# Nanobody variants against the Pam3 plug gp18 domain

The nanobody covered a patch of strands and adjoining loops on its target, a cyanophage baseplate Pam3 plug gp18 domain-containing protein from Pasteurellaceae.

Target sequence: MLHKIPLQAIPNQKFSIQINNQEITISLATRHKQQLYATVSVNGEKIVDNRLCLNIQPLISVDYLPIKGNLFFIDMEGQDDPHYSGLGTRFILIYSEL

Starting nanobody: QLQLVESGGGLVQAGGSLRLSCTASGRGFAMGWFRQGPGKEREFVARIFVDFGNTYYADSVKGRFTISRDNAKNTLYLQMNSLKSEDTAVYYCAATLSFQKFGEDGYESWGKGTRVTVSS

Modelled complex:
Amino acid sequence: MLHKIPLQAIPNQKFSIQINNQEITISLATRHKQQLYATVSVNGEKIVDNRLCLNIQPLISVDYLPIKGNLFFIDMEGQDDPHYSGLGTRFILIYSEL
Amino acid sequence: QLQLVESGGGLVQAGGSLRLSCTASGRGFAMGWFRQGPGKEREFVARIFVDFGNTYYADSVKGRFTISRDNAKNTLYLQMNSLKSEDTAVYYCAATLSFQKFGEDGYESWGKGTRVTVSS
């Protein structure tokens, strides 16, 4: 099952969502060269620390167990990596359940 | 792969309207319309993301064309208004089953196309 995660088109944001009885906290930060980085916590445990966001690449490492799903950015217009100015429209974030 | 069958093409005067349909054998992640005009390469027209409903349009058709989907019938539509002679093309329905394949190569399933001719 896929969940679309609402985003704002701003350089930095942090928020929490509830999926499958887990609280997922996502922090998105824009660094130099306009690259977007993600930090992800599940139920308060940081599992991703400042990972570069790439189109269609999973954000959560396969080393994290137990994993119930993963996060993916999708460029709806092309094959570019996400930029903050297009978040929520051109660049969407999805949670894909295992 | 999905089986995709287009219909609704035909001859229409400039300024007129036409609605294309595409019946699919199942659900996809993304579905879209492409077109190929005489002597031209195939170009993107519109796409819809099945579960999210997000839509995206080529600049050349934005404001004139509307993509939609009937989830119960697995049918994709393209409402084409204010048609111009440059809209003359074979229109193809396309789909992909996963976001992974969409992000890598776009669309893996294609229909045979339906011809639209816009006369001046």

Numbering is sequential along each chain and follows no antibody scheme. Initially, binder F29, F52 and F99 lay across target strand residues including L2, F72, I74 and I94, while binder F49, N54, Y56, G103 and E104 met the target loop from M76 to Q79. All structures and binding outcomes here came from computation, and none from experiment.

1. R47Y, in the binder framework just before CDR2, ranked far worse than the start. The arginine had only grazed target M76 and E77, yet with tyrosine the model could not place the binder reliably. A flexible, positive side chain may suit the neighbourhood of acidic E77 better than a neutral ring.

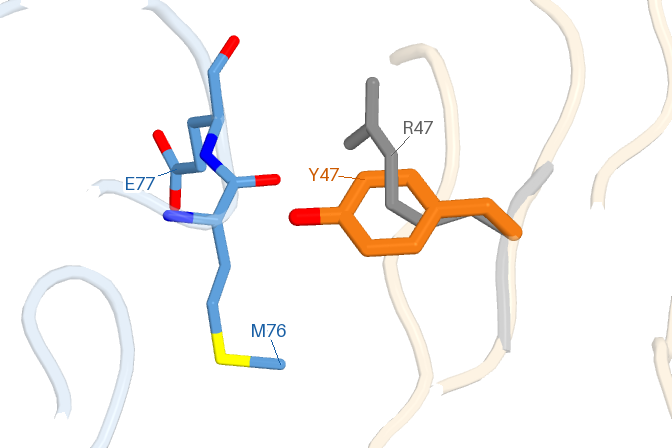
R47Y laid onto the earlier pose near target M76 and E77, with the old side chain gray, the new one orange and target residues blue. Dashes in these pictures mark polar contacts in a single prediction; the description keeps to bonds found in a majority of the models.

2. R47E with the CDR3 swap G103E was far less likely to bind, by the model. Binder G103 had made a backbone hydrogen bond to target Q79, but the variant's placement was uncertain. Repulsion from target E77 or loss of glycine's flexibility could have been responsible.

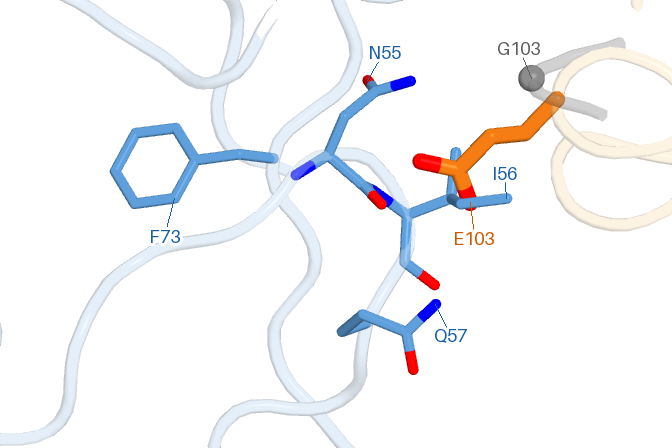
G103E laid onto the earlier pose, with target N55, I56, Q57 and F73.

3. Q100L and E104Q, both in CDR3, ranked about the same as the start and were not kept. Leucine, like glutamine before it, only brushed target I56 and F72. Binder position 104 traded its backbone hydrogen bond to target Q79 for contact with I56, and binder F102 reached target M76, so gains and losses may have balanced.

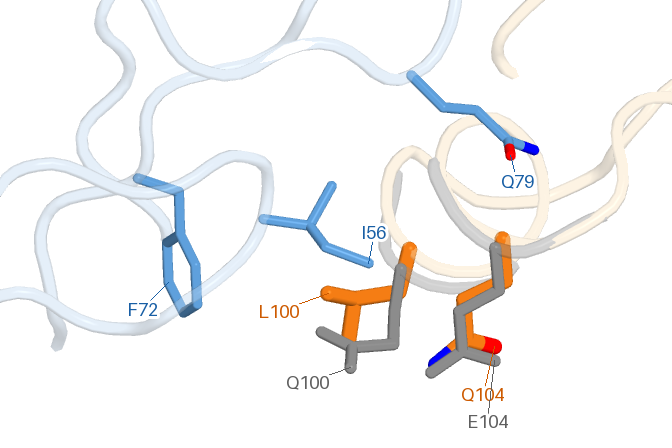
E104Q and Q100L with target I56, F72 and Q79.

4. F52N, in CDR2, was expected to hurt binding. The ring had rested against target K4, I92 and I94, whereas the variant had no dependable docking position. A small polar amide probably could not cover this largely nonpolar surface.

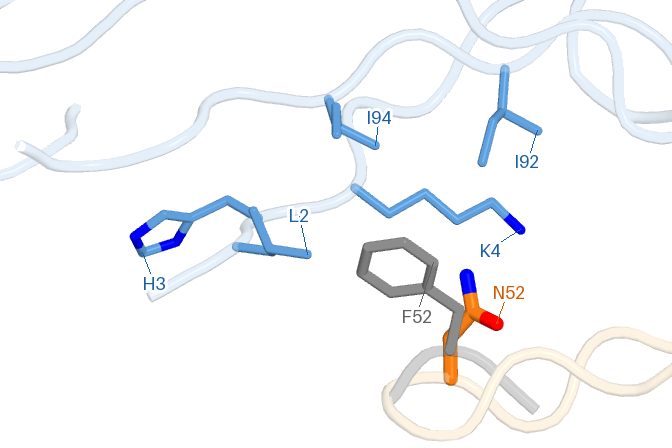
F52N laid onto the earlier pose, with target L2, H3, K4, I92 and I94.

5. D105M, in CDR3, ranked far worse. The aspartate had made only marginal contact with target Q79, which does not explain why the modelled complex became unreliable. It may have helped shape the binder loop.

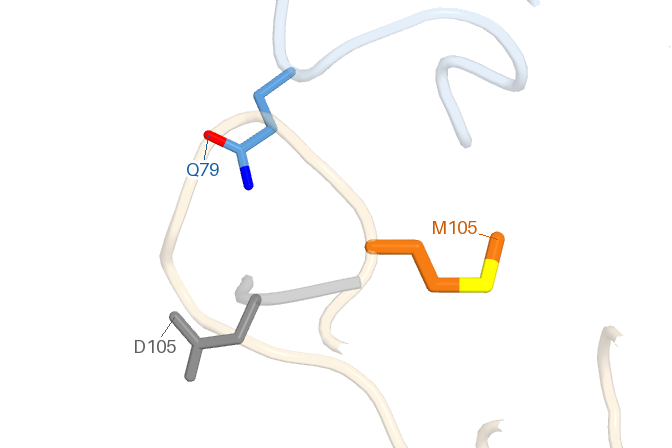
D105M laid onto the earlier pose near target Q79.

6. F99I, in CDR3, ranked better and became the best design so far. Phenylalanine had contacted target L2, F72, I74, I94 and S96, of which isoleucine kept F72 and I74. The binder shifted, bringing its F49 to target I74 and its Y56 to target G78 and Q79, while its F52 left target K4. The smaller side chain may have let the rest of the binder settle more comfortably.

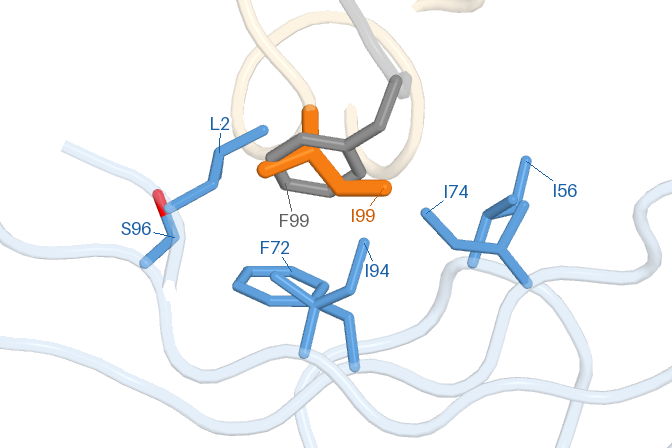
F99I with target L2, I56, F72, I74, I94 and S96.

7. F102L, in CDR3, made binding less likely, by the model, than for the F99I design. Both side chains leaned on target I56, so the contacts offer no clear reason, although a ring may cover more surface.

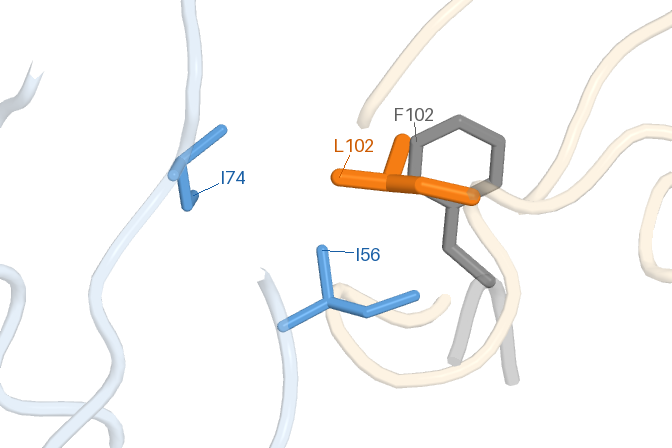
F102L with target I56 and I74, the old binder laid onto the new pose.

8. N54Y in CDR2, together with I99V, ranked worse. Tyrosine retained target M76 and added a hydrogen bond to K4, while valine retained target F72 and exchanged I74 for I94. Binder D51 gained target L2, but binder F52 and Y56 lost target M76 and Q79, respectively. The new hydrogen bond did not ensure improvement, and neither swap could be blamed alone.

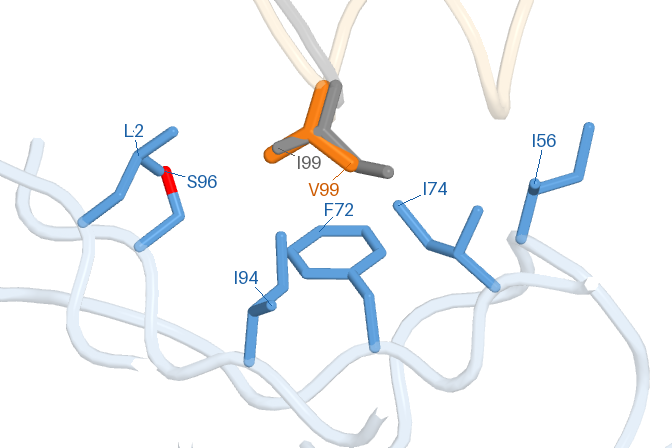
I99V with target L2, I56, F72, I74, I94 and S96.

9. T55W, at the end of CDR2, was expected to hurt. Both residues merely skimmed target M76, and binder R47 gained a hydrogen bond to the backbone of target D75. These contacts leave the decline unexplained.

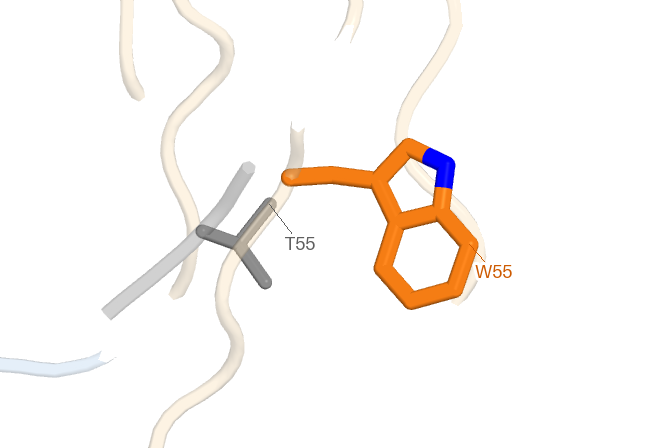
T55W, with no target residue close enough to be drawn.

10. N54W ranked far worse. Asparagine had sat against target M76, and with tryptophan the model found no convincing arrangement. The bulky indole may not fit beside that loop.

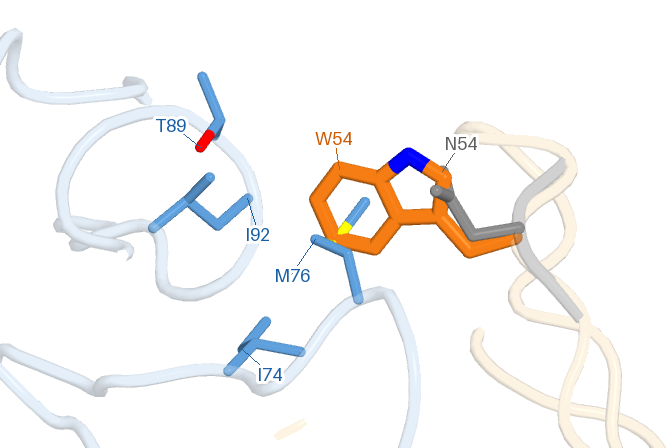
N54W laid onto the earlier pose, with target I74, M76, T89 and I92.

11. F49L in CDR2 and Q100E in CDR3 made the design far more likely to bind, by the model, and both joined F99I in the best design so far. Leucine kept the contacts with target I74 and M76; glutamate stayed against target F72 but lost glutamine's hydrogen bond to S96. As the binder moved, its R47 hydrogen-bonded to the backbone of target M76, its F29 reached target I94, and its F52 gained target H3 while leaving M76 and I92. Binder Y56 lost target G78. The benefit plausibly came from this reseating, though the pair alone could not show which swap drove it.

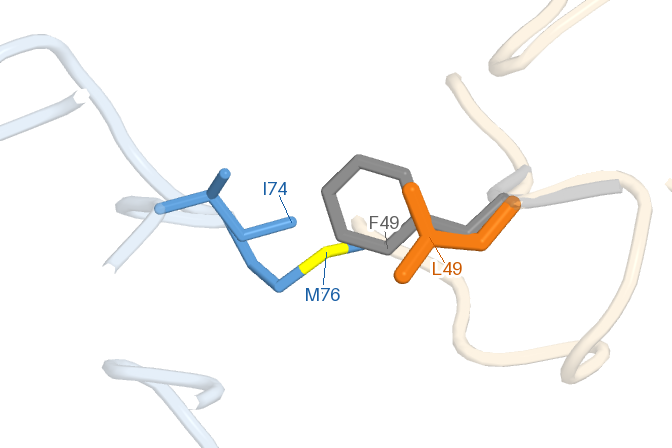
F49L with target I74 and M76, the old binder laid onto the new pose.

12. F52W with F102I ranked far worse than that new best. Tryptophan held target L2 and I94 but lost H3 and K4, and binder position 102 moved from target I74 and M76 to I56. Binder R47 also lost its hydrogen bond, and binder L49 left target I74. Staying hydrophobic was not enough, which suggests that shape mattered at one or both sites.

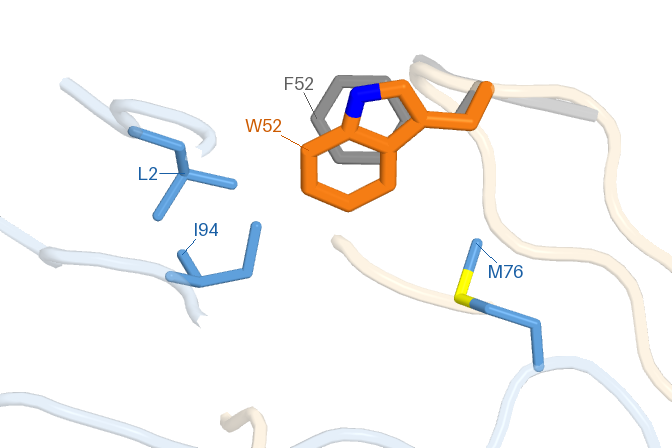
F52W with target L2, M76 and I94, the old binder laid onto the new pose.

13. D51Y and Y56L, in and just after CDR2, were expected to hurt greatly. Tyrosine 51 made fuller contact with target L2 than aspartate had, but position 56 gave up target M76 and E77 for G78. The binder shifted, losing the R47 hydrogen bond and the contact of its L49 with target I74, which may have outweighed any local gain.

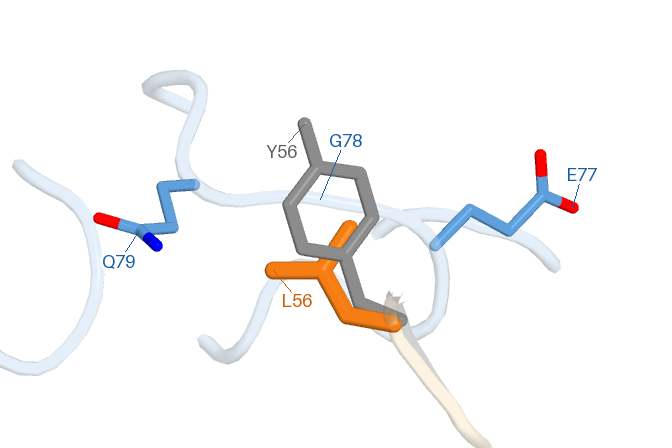
Y56L with target E77, G78 and Q79, the old binder laid onto the new pose.

14. L49F, restoring phenylalanine while retaining binder E100, ranked far worse. Either residue contacted target I74 and M76, but the binder moved and its F29, R47 and F52 lost the contacts gained in trial 11. This isolated leucine as important in this background, probably because its smaller size allowed a better overall seating.

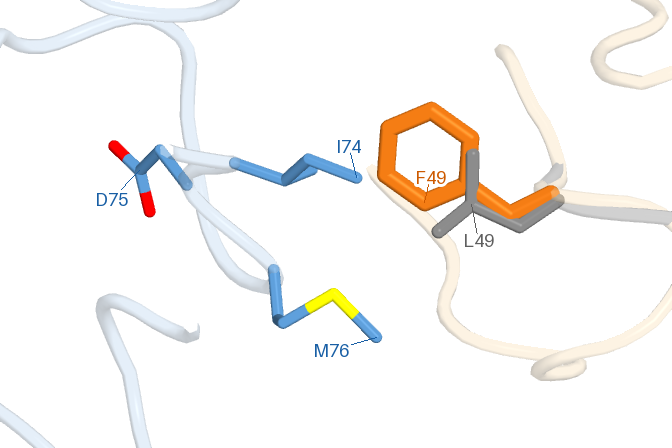
L49F with target I74, D75 and M76, the old binder laid onto the new pose.

15. F52N, now in the design carrying L49, I99 and E100, was far less likely to bind, by the model. Phenylalanine had covered target L2, H3, K4 and I94, whereas asparagine hardly reached L2 and K4. Binder N54 and E100 lost target M76 and F72, respectively, and new contacts elsewhere did not compensate. As in trial 4, the site appeared to need a broad nonpolar side chain.

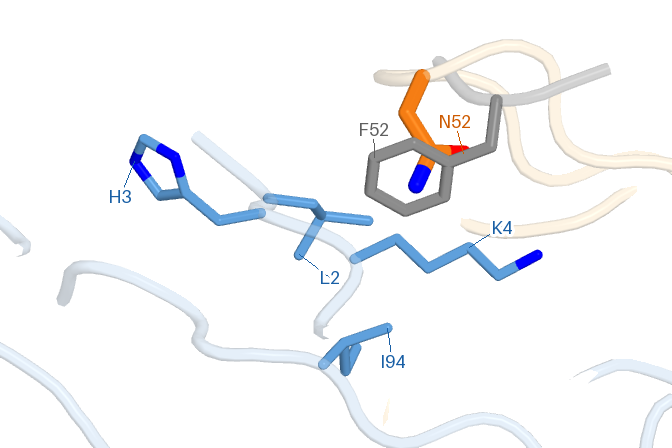
F52N with target L2, H3, K4 and I94.

16. N54S ranked far worse. Serine still touched target M76, but hydrogen-bonded to its backbone, whereas asparagine had bonded to target K4. The binder shifted, and its R47 lost its own bond to that backbone. The shorter side chain may have favored a competing, poorer arrangement.

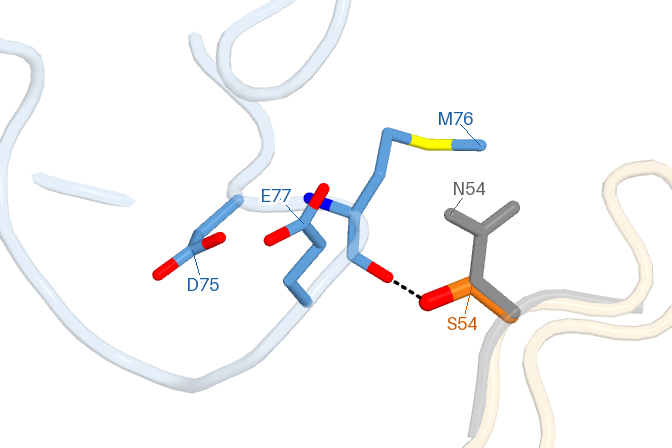
N54S with target D75, M76 and E77, the old binder laid onto the new pose.

17. I99L was expected to hurt. Leucine kept target F72 but exchanged I94 for I74, and binder G103 regained its backbone hydrogen bond to target Q79. Since the two side chains are isomers, the position of the branch probably mattered.

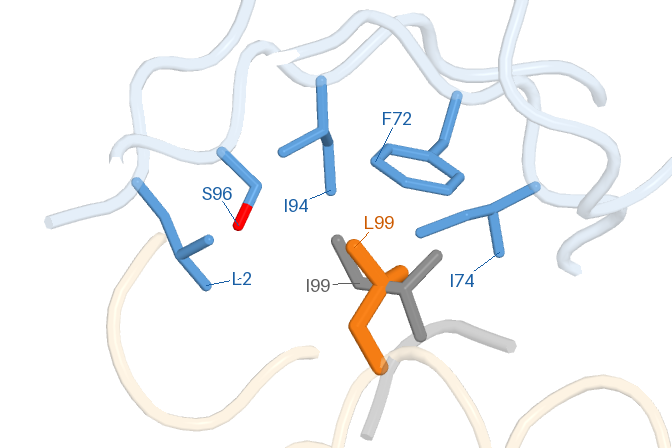
I99L with target L2, F72, I74, I94 and S96.

The best design overall came from trial 11 and carried F49L, F99I and Q100E. It ranked far better than the start, and its interface was predicted with confidence.

Final nanobody: QLQLVESGGGLVQAGGSLRLSCTASGRGFAMGWFRQGPGKEREFVARILVDFGNTYYADSVKGRFTISRDNAKNTLYLQMNSLKSEDTAVYYCAATLSIEKFGEDGYESWGKGTRVTVSS

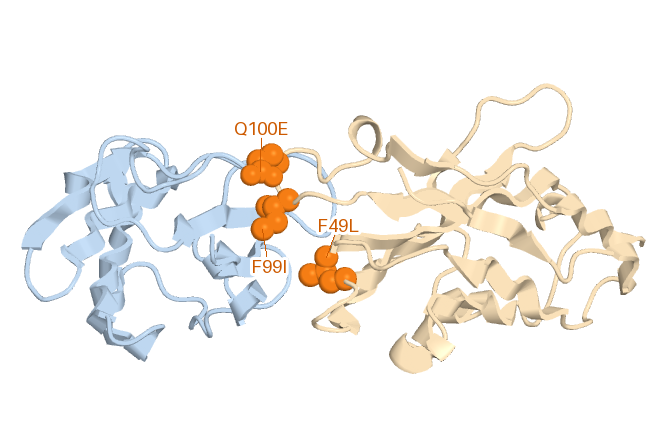
The final complex, with the target pale blue, the binder pale orange and side chains that differ from the start as orange spheres.

The predictions favored closely fitted nonpolar side chains on the binder: leucine at 49 against target I74 and M76, isoleucine at 99 against F72 and I94, phenylalanine at 52 across L2, H3, K4 and I94, and phenylalanine at 102 against I74 and M76. Binder F29 also covered the strands but was never varied. Around this core, they favored binder R47 hydrogen-bonding to the backbone of target M76, and binder N54 hydrogen-bonding to target K4. Binder Y56 lay against target M76 and E77, and binder E100 against target F72, though neither position was tested alone. By the model, the binder swaps to avoid were phenylalanine at 49 or 99, leucine at 99 or 102, asparagine at 52, serine or tryptophan at 54, tyrosine at 47, and the peripheral T55W and D105M.